The target is an acetyltransferase (GNAT) family protein from Vibrionaceae.

Target sequence: MSIELRPLSPEESGMTFPVFKTYMKPVIEAAFGWDEAFQYHGFTANLQPEWFSWVVSCGHQAGLVCYRQKAESLHIHLLVTFSSQQRQGVASRVITLLKGQACRQNLSLTLSCIKNNHPALHLYRKLGFEVQEEDEHFYNLICYDPCPIHIQ

Starting minibinder: MKVSKKDLEIAKKLAEKVAKKQKSDKALIFVTFPNGAKLAFIYDKKTGKLIQKEAEEVLYALAQ

Predicted complex (target, then binder):
Amino acid sequence: MSIELRPLSPEESGMTFPVFKTYMKPVIEAAFGWDEAFQYHGFTANLQPEWFSWVVSCGHQAGLVCYRQKAESLHIHLLVTFSSQQRQGVASRVITLLKGQACRQNLSLTLSCIKNNHPALHLYRKLGFEVQEEDEHFYNLICYDPCPIHIQ
Amino acid sequence: MKVSKKDLEIAKKLAEKVAKKQKSDKALIFVTFPNGAKLAFIYDKKTGKLIQKEAEEVLYALAQ
Repeated sequence: MSIELRPLSPEESGMTFPVFKTYMKPVIEAAFGWDEAFQYHGFTANLQPEWFSWVVSCGHQAGLVCYRQKAESLHIHLLVTFSSQQRQGVASRVITLLKGQACRQNLSLTLSCIKNNHPALHLYRKLGFEVQEEDEHFYNLICYDPCPIHIQ
Repeated sequence: MKVSKKDLEIAKKLAEKVAKKQKSDKALIFVTFPNGAKLAFIYDKKTGKLIQKEAEEVLYALAQ
């Protein structure tokens, strides 16, 4: 299975919020309720269009990722695997790609996760993430050393 | 980033209005203030507590 990240074109920027809503509304609504106007504002005001890429698996769109470089980390804001592509290791392979990028840039890899999102938390723990910080609703997760160590 | 006490009171009233419309015990809002601060507020209907966060800290990933 080949995985690549393809940056969105400018005309595709309007497609990201509908994808976010489809996959994240159930989790967000369970924890906090859902107000469309505030969610749209939060999404559009805080996530720059240039941070988004399509996840492409074997030539087909398999998901959406939003990530950017911060001072000491590569940070994942959003990772979504489309329903037809779920349980095929797509999310793990995207994380592995971003670990490689973080490794090459001498950065940690970070993300936040709502505490009620148990499937995502199980995946991240398996992929070497640990809790850096937490509050009532969120875990802030970090992979301090994203470099591969298989042969060491 | 800094927001005034009056701005926090406005955010609380907005969050309370959203909370009245919802079944959940909590409400989440996002506000961009004139000074450029981009914040999220989580309001708890049971306690009346308002939590302030940087808006980008409320972001999360879904792996399904």

All structures here are computed, and whether a mutation strengthens, weakens or preserves binding is predicted rather than measured.

## Trial 1: K38L/Y60F

The binder's Lys38 hydrogen-bonds to the backbone of target Ala45 and lies against Ala45 and Asn46. Binder Tyr60, in the C-terminal loop, nestles among target Phe20, Met24, Ile28, Cys113, Ile114 and Phe138. Does K38L/Y60F gain or lose predicted affinity relative to the parent sequence, the best design so far?

It loses affinity in the prediction. Leu38 keeps the same neighbours but cannot make the hydrogen bond, while Phe60 trades target Phe20 and Ile28 for Ser112. The missing bond may matter, though either mutation could be responsible.

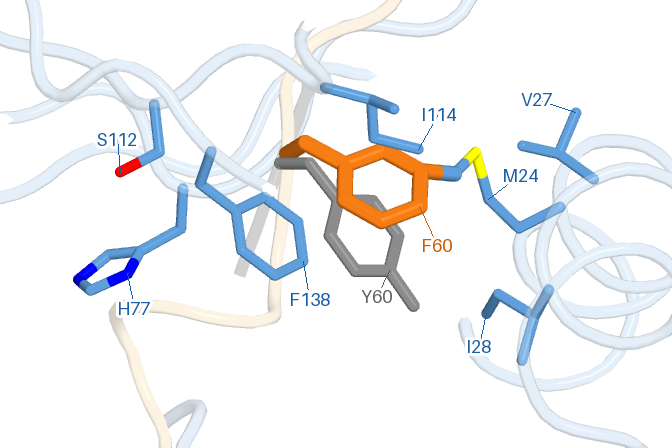
Y60F near target Met24, Ile114 and Phe138, with the old side chain gray, the new one orange and target residues blue. Each close-up shows one of several predicted models, with close polar atoms joined by dashes; the description keeps to bonds found in a majority of the models.

## Trial 2: L14F/L59H

Leu14, in the binder's helix, grazes target Phe38, and the binder's loop residue Leu59 rests on target Leu47. Would L14F/L59H compromise the binder's hold?

Yes, the predicted hold is far weaker, and no reliable complex emerges. Polar histidine may suit its hydrophobic neighbour poorly, or phenylalanine may crowd the helix.

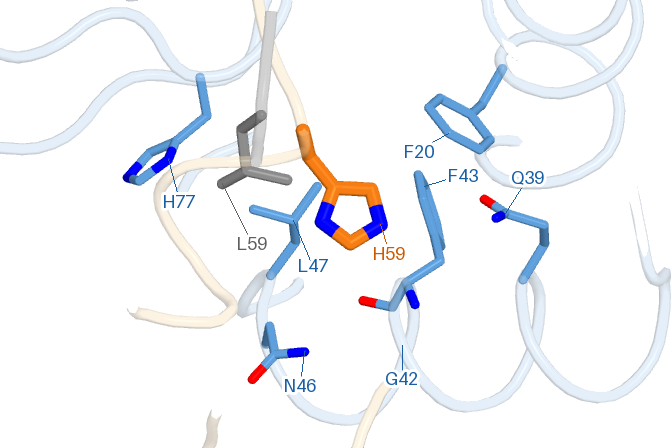
L59H near target Phe20, Phe43 and Leu47.

## Trial 3: K38Y/A55Q

Binder Lys38 bonds to the backbone of target Ala45, while binder Ala55 only brushes target Asn46. What's the verdict on K38Y/A55Q?

Unfavourable, with much weaker predicted binding and an uncertain placement. A rigid tyrosine may be unable to reproduce lysine's bond, and the larger glutamine could add crowding.

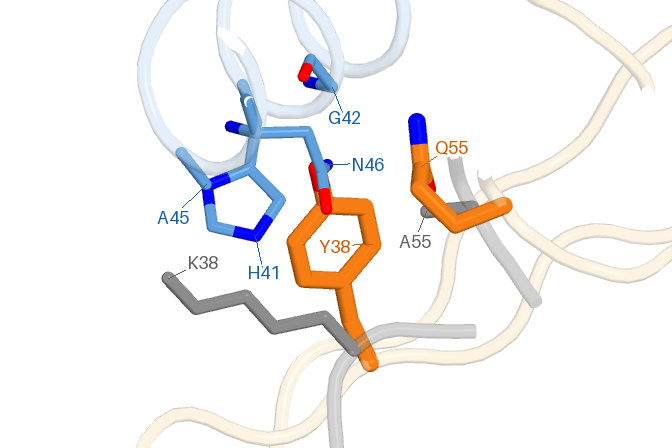
K38Y/A55Q overlaid on the parent's pose, beside target Ala45 and Asn46.

## Trial 4: F30H/I51P

Phe30, on the binder's first strand, covers target Gln39 and Gly42. Ile51, on its third, skims target Glu136 and His137. Is it true that F30H/I51P and the parent sequence bind about equally?

No, the variant is predicted to bind far worse, with no dependable pose. Histidine makes the ring more polar, and proline removes a backbone hydrogen-bond donor from a strand. Either could be costly.

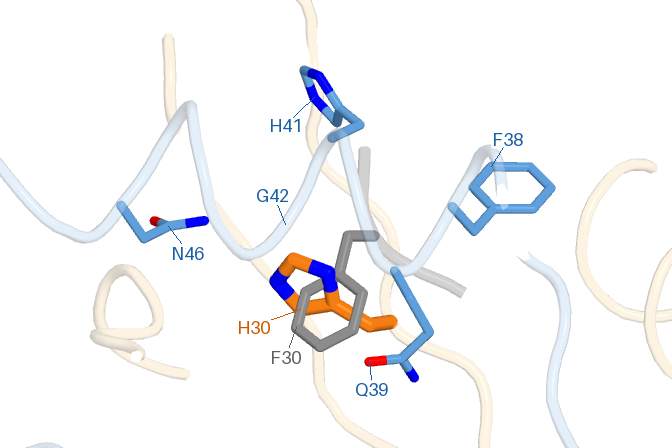
F30H overlaid on the parent's pose, near target Phe38, Gln39 and Gly42.

## Trial 5: L28F

Leu28, on the binder's first strand, leans against target Phe32. What's the likely effect of L28F?

A large predicted loss, with no convincing bound arrangement. This mutation comes alone, so hydrophobicity is evidently not enough here. The site probably depends on leucine's size and shape.

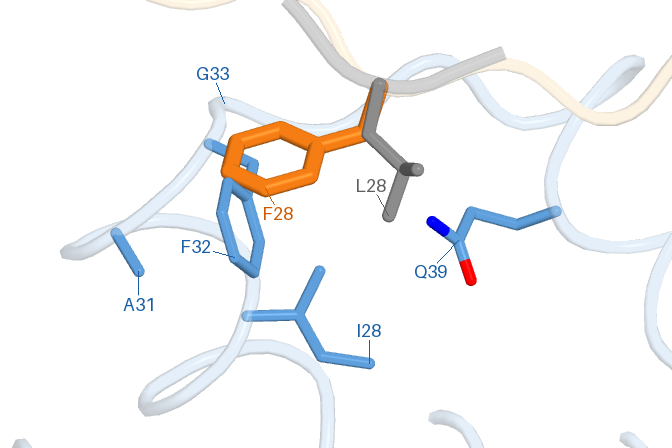
L28F overlaid on the parent's pose, near target Ile28, Ala31 and Phe32.

## Trial 6: T32D

Thr32, on the same binder strand, hydrogen-bonds to target His41. Does T32D gain or lose affinity?

Neither, by the prediction. Aspartate keeps the bond to His41, which may explain why it is tolerated. The parent sequence stays unchanged.

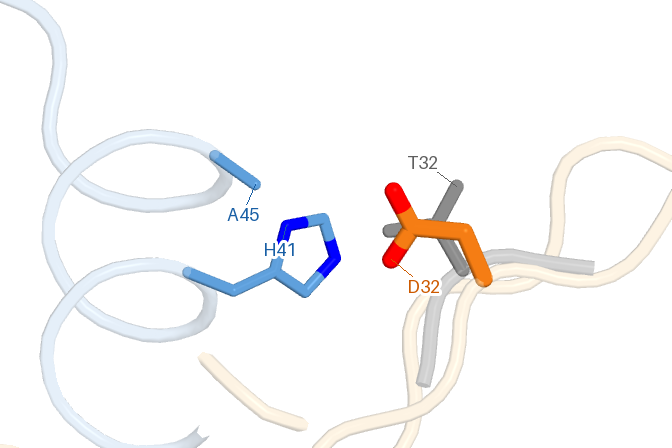
T32D beside target His41 and Ala45.

## Trial 7: K20N

Lys20, in the binder's helix, has no lasting contact with the target. Would K20N loosen the binder's hold?

That is unlikely, as the predicted hold tightens. Asn20 stays clear of the target too, so the contacts do not explain the gain. K20N joins the parent sequence.

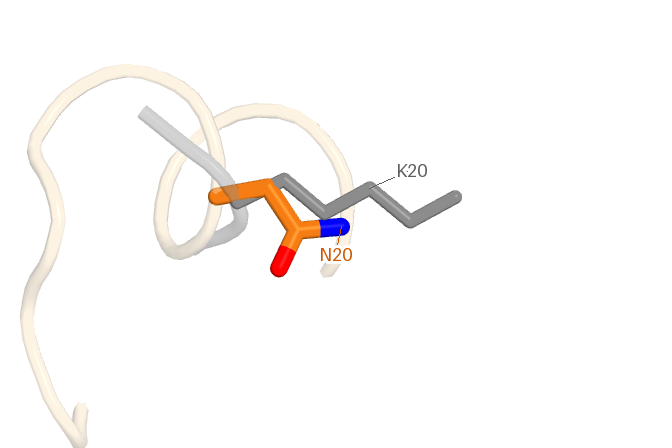
K20N, with no target residue close enough to be drawn.

## Trial 8: A27E/A55Y/A63Q

In the binder, Ala27 grazes target Phe32, Ala55 brushes target Asn46, and Ala63 sits against target Tyr23. What's the verdict on A27E/A55Y/A63Q?

Strongly unfavourable for predicted binding, and the binder finds no settled position. Each mutation enlarges a small side chain close to the target, so crowding is plausible, though its source is unclear.

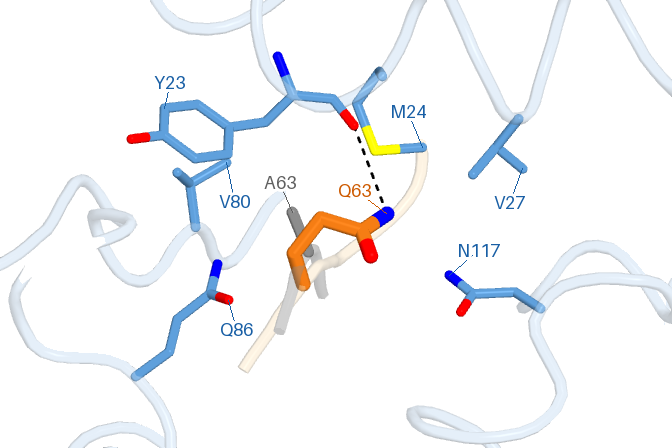
A63Q near target Tyr23, Met24 and Val27.

## Trial 9: K26I/L59R/Y60A

Binder Lys26 forms a salt bridge with target Glu136 and touches His137. Binder Leu59 meets target Leu47, while binder Tyr60 contacts target Phe20, Met24, Ile28, Ile114 and Phe138 and pairs its backbone with His77. Suppose K26I/L59R/Y60A is said to bind as well as the parent sequence. True or false?

False, since predicted binding is far worse and no trustworthy complex forms. Removing the ring from its hydrophobic pocket, placing a charge beside target Leu47 and giving up the salt bridge could all contribute.

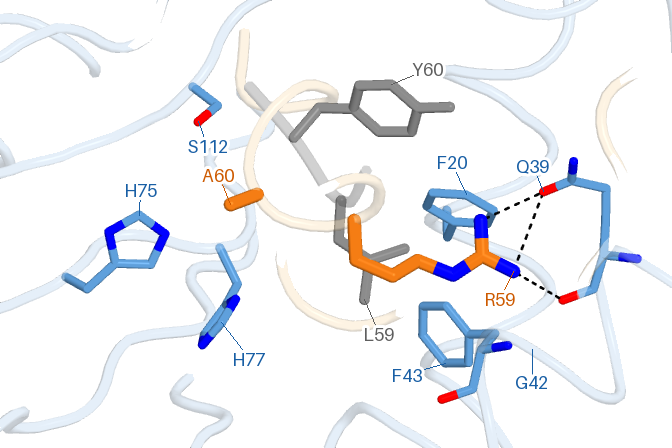
Y60A and L59R near target Phe20, Phe43, His77 and Ser112.

## Trial 10: D44K/E57G

Asp44, on the binder's second strand, lies near the like-charged target Glu136. Binder Glu57 just reaches target Ser112. What's the likely effect of D44K/E57G?

Likely a large loss in binding. Lys44 does form a salt bridge with Glu136, but binder Tyr60 slips away from target Ile114 and Phe138, and binder Phe30 from target Gln39. Glycine may make the loop too flexible, although the mutations cannot be separated. An attractive new charge pair does not guarantee a better design.

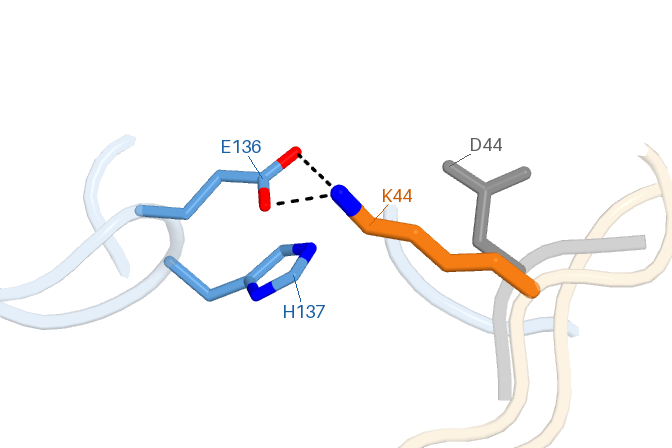
D44K beside target Glu136 and His137.

## Trial 11: T32G/L59F

Binder Thr32 bonds to target His41, and binder Leu59 rests on target Leu47. Does T32G/L59F gain or lose affinity?

Predicted affinity stays about level, and the parent sequence is kept. Gly32 gives up the hydrogen bond, while Phe59 reaches target Phe20 and Phe43 as well as Leu47. The changes may offset each other, or both may matter little.

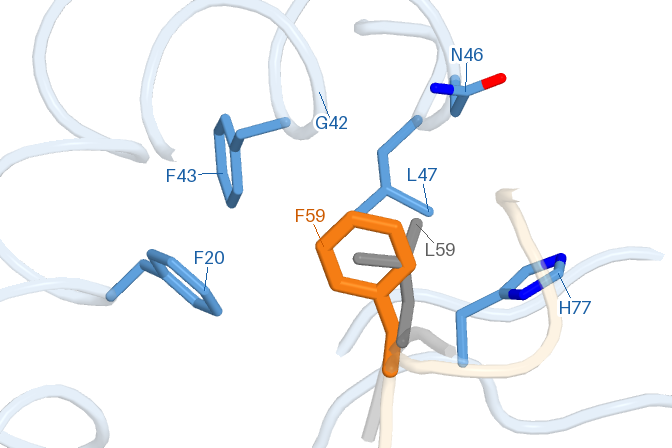
L59F among target Phe20, Phe43 and Leu47.

## Trial 12: F30L/K38R/E56D

Binder Phe30 covers target Gln39 and Gly42, binder Lys38 bonds to the backbone of target Ala45, and binder Glu56 pairs with target Arg68. Would F30L/K38R/E56D compromise the hold?

Yes, severely in the prediction, which yields no reliable pose. The mutations look conservative, but leucine lacks a flat ring, arginine has a bulkier tip and aspartate has a shorter reach. These sites may need precise geometry as well as suitable chemistry.

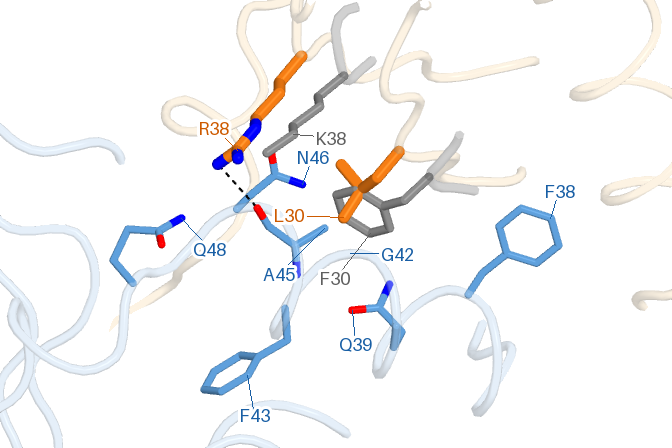
F30L and K38R near target Gln39, Gly42, Ala45 and Asn46.

## Trial 13: V58A/Y60F

Binder Val58 lies against target Phe138, which also borders the hydrophobic pocket holding binder Tyr60. What's the verdict on V58A/Y60F?

Favourable, as predicted binding improves, and both mutations enter the parent sequence. Ala58 now only grazes Phe138. Phe60 leaves target Phe20 but adds Val27 and Ser112, keeping Met24, Ile28, Ile114, Phe138 and the backbone bond to His77. Binder Glu56 also gains a salt bridge with target Lys70.

A smaller neighbour and no hydroxyl may let the ring settle better. Y60F also appeared in the first trial's predicted loss, so its companion mutation seems to matter.

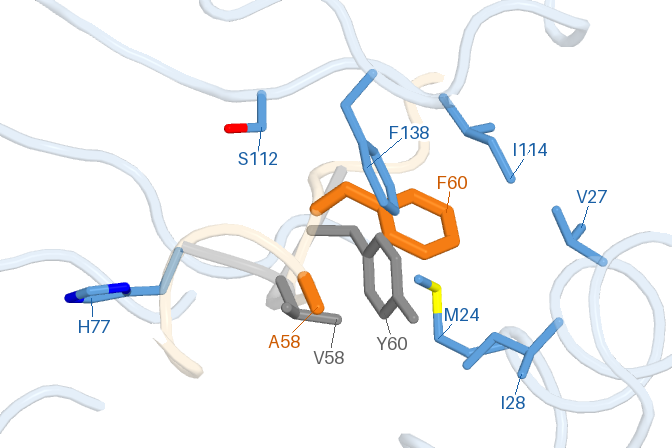
Y60F and V58A near target Met24, Val27, Ile28, Ile114 and Phe138.

## Trial 14: K26M/A61S

Binder Lys26 now lies against target Phe32 and His137, and binder Ala61 pairs backbone to backbone with target Ser112. Is it true that K26M/A61S and the parent sequence bind about equally?

Yes, they are predicted to be about equal, and neither mutation is kept. Met26 retains only Phe32. Ser61 preserves the pairing and adds a bond to the backbone of target Leu79, but binder Phe60 loses its bond to target His77. The exchanges may cancel.

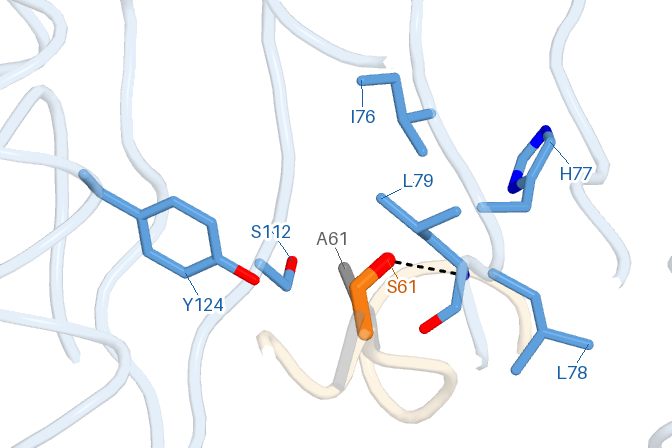
A61S near target His77, Leu79 and Ser112.

## Trial 15: K38E/E56Q/E57Q

Binder Lys38 bonds to the backbone of target Ala45. Binder Glu56 forms salt bridges with target Arg68 and Lys70, while binder Glu57 skims target Ser112, Phe138 and Asn140. What's the likely effect of K38E/E56Q/E57Q?

A large loss in predicted binding. Glu38 drops the backbone bond, Gln56 manages only a hydrogen bond to Arg68, and Gln57 remains peripheral. Binder Phe60 also loses target Val27 and Ile28, and binder Ala61 unpairs from target Ser112. Weakened polar anchors may let the loop shift.

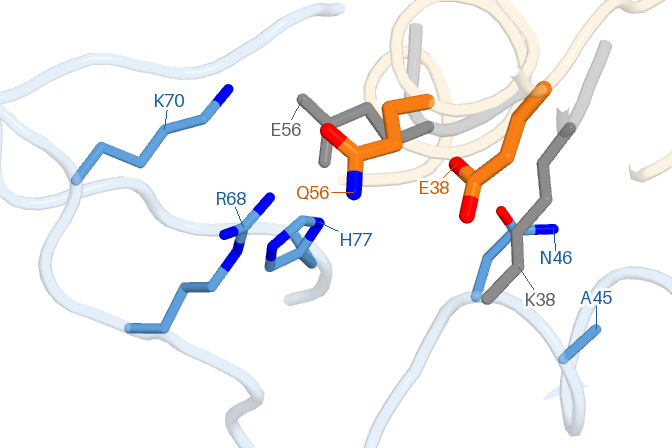
E56Q and K38E near target Arg68, Lys70, Ala45 and Asn46.

## Trial 16: L39G/L59F

Leu39, on the binder's second strand, makes no persistent target contact, and binder Leu59 touches target Leu47. Does L39G/L59F gain or lose affinity?

Neither gain nor loss is predicted, so the parent sequence stands. Gly39 stays off the target, while Phe59 spreads across target Phe20, Gly42, Phe43 and Leu47. Glycine might weaken the binder's strand enough to mask a benefit, but the contacts cannot show that.

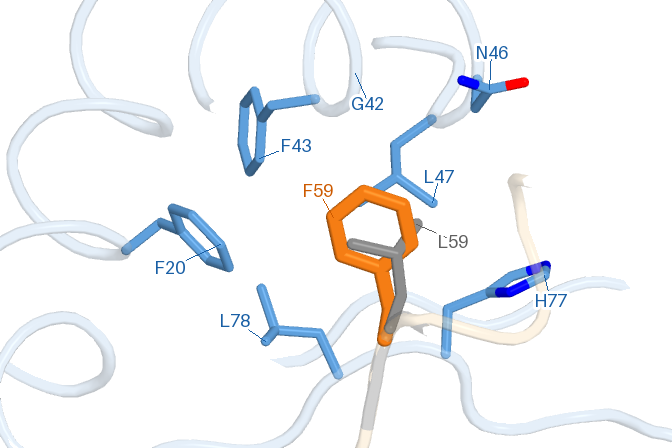
L59F among target Phe20, Gly42, Phe43 and Leu47.

## Trial 17: K23G/T32D/L59F

Lys23, in the loop after the binder's helix, has no regular target partner. Binder Thr32 bonds to target His41, and binder Leu59 meets target Leu47. Would K23G/T32D/L59F compromise the hold?

Probably not, as the modelled hold tightens, and all three mutations join the parent sequence. Gly23 remains out of contact, Asp32 both bonds to and presses against His41, and Phe59 again fills the patch around target Phe20 and Phe43. Binder Leu14 and Phe30 also settle onto target Phe38.

Glycine may ease the turn after the helix. However, T32D and L59F each appeared in neutral trials, and K23G is untested alone, so the gain belongs to the combination.

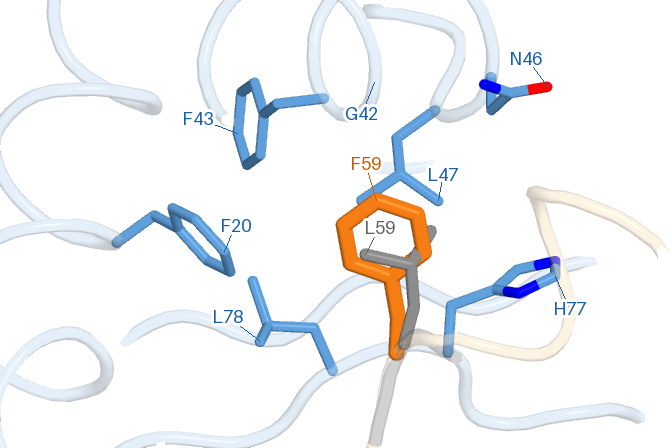
L59F near target Phe20, Gly42, Phe43 and Leu47.

## Trial 18: K21N/L28P

Lys21, in the binder's helix, brushes target Asp35, and binder Leu28 leans on target Phe32. What's the verdict on K21N/L28P?

Unfavourable, with far weaker predicted binding and no credible pose. Proline could distort the strand and, like phenylalanine earlier, fail to reproduce leucine's fit. K21N may also contribute.

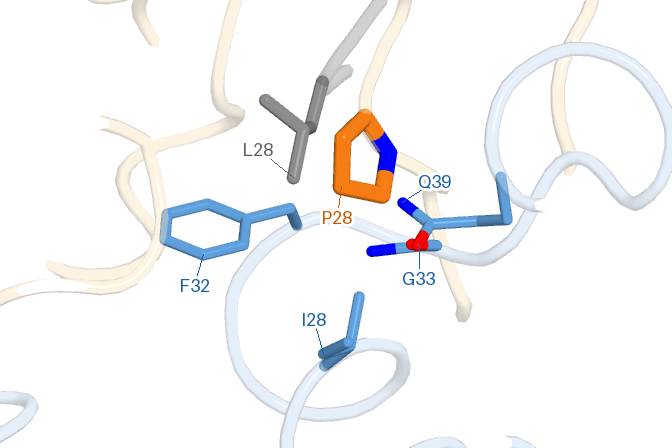
L28P overlaid on the parent's pose, near target Ile28, Phe32 and Gly33.

## What the predictions favor

The best design comes from trial 17 and carries K20N/K23G/T32D/V58A/L59F/Y60F. It is predicted to bind far better than the starting design, with a confidently modelled interface.

Final sequence: MKVSKKDLEIAKKLAEKVANKQGSDKALIFVDFPNGAKLAFIYDKKTGKLIQKEAEEAFFALAQ

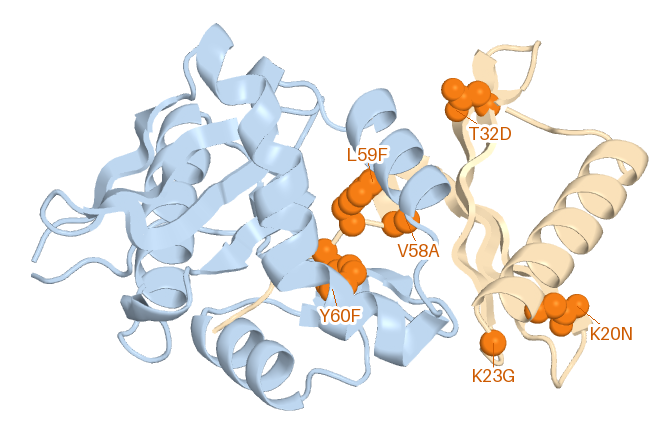
The final complex, with the target pale blue, the binder pale orange and side chains that differ from the start as orange spheres.

The predictions favor a binder whose C-terminal loop brings hydrophobic rings to the target. Binder Phe60, next to a small Ala58, sits among target Met24, Val27, Ile28, Ile114 and Phe138. Binder Phe59 covers target Phe20, Phe43 and Leu47, although leucine also serves there. Binder residues 60 to 62 secure the loop through backbone bonds to target His77, Ser112 and Leu79.

On the binder's strands, the predictions favor leucine at 28 against target Phe32, phenylalanine at 30 over target Gln39 and Gly42, and lysine at 38 to reach the backbone of target Ala45. In the loop, glutamate at 56 has the charge and length to meet target Arg68 and Lys70. Binder position 32 is more forgiving, with either threonine or aspartate bonding to target His41.

The predictions argue against phenylalanine at binder position 28 and, less certainly because the mutations came in groups, against replacing binder Phe30, Lys38 or Glu56. The same caution applies to polar or charged residues at 59, removing the ring at 60, enlarging the alanines at 27, 55 and 63, and putting proline in a strand.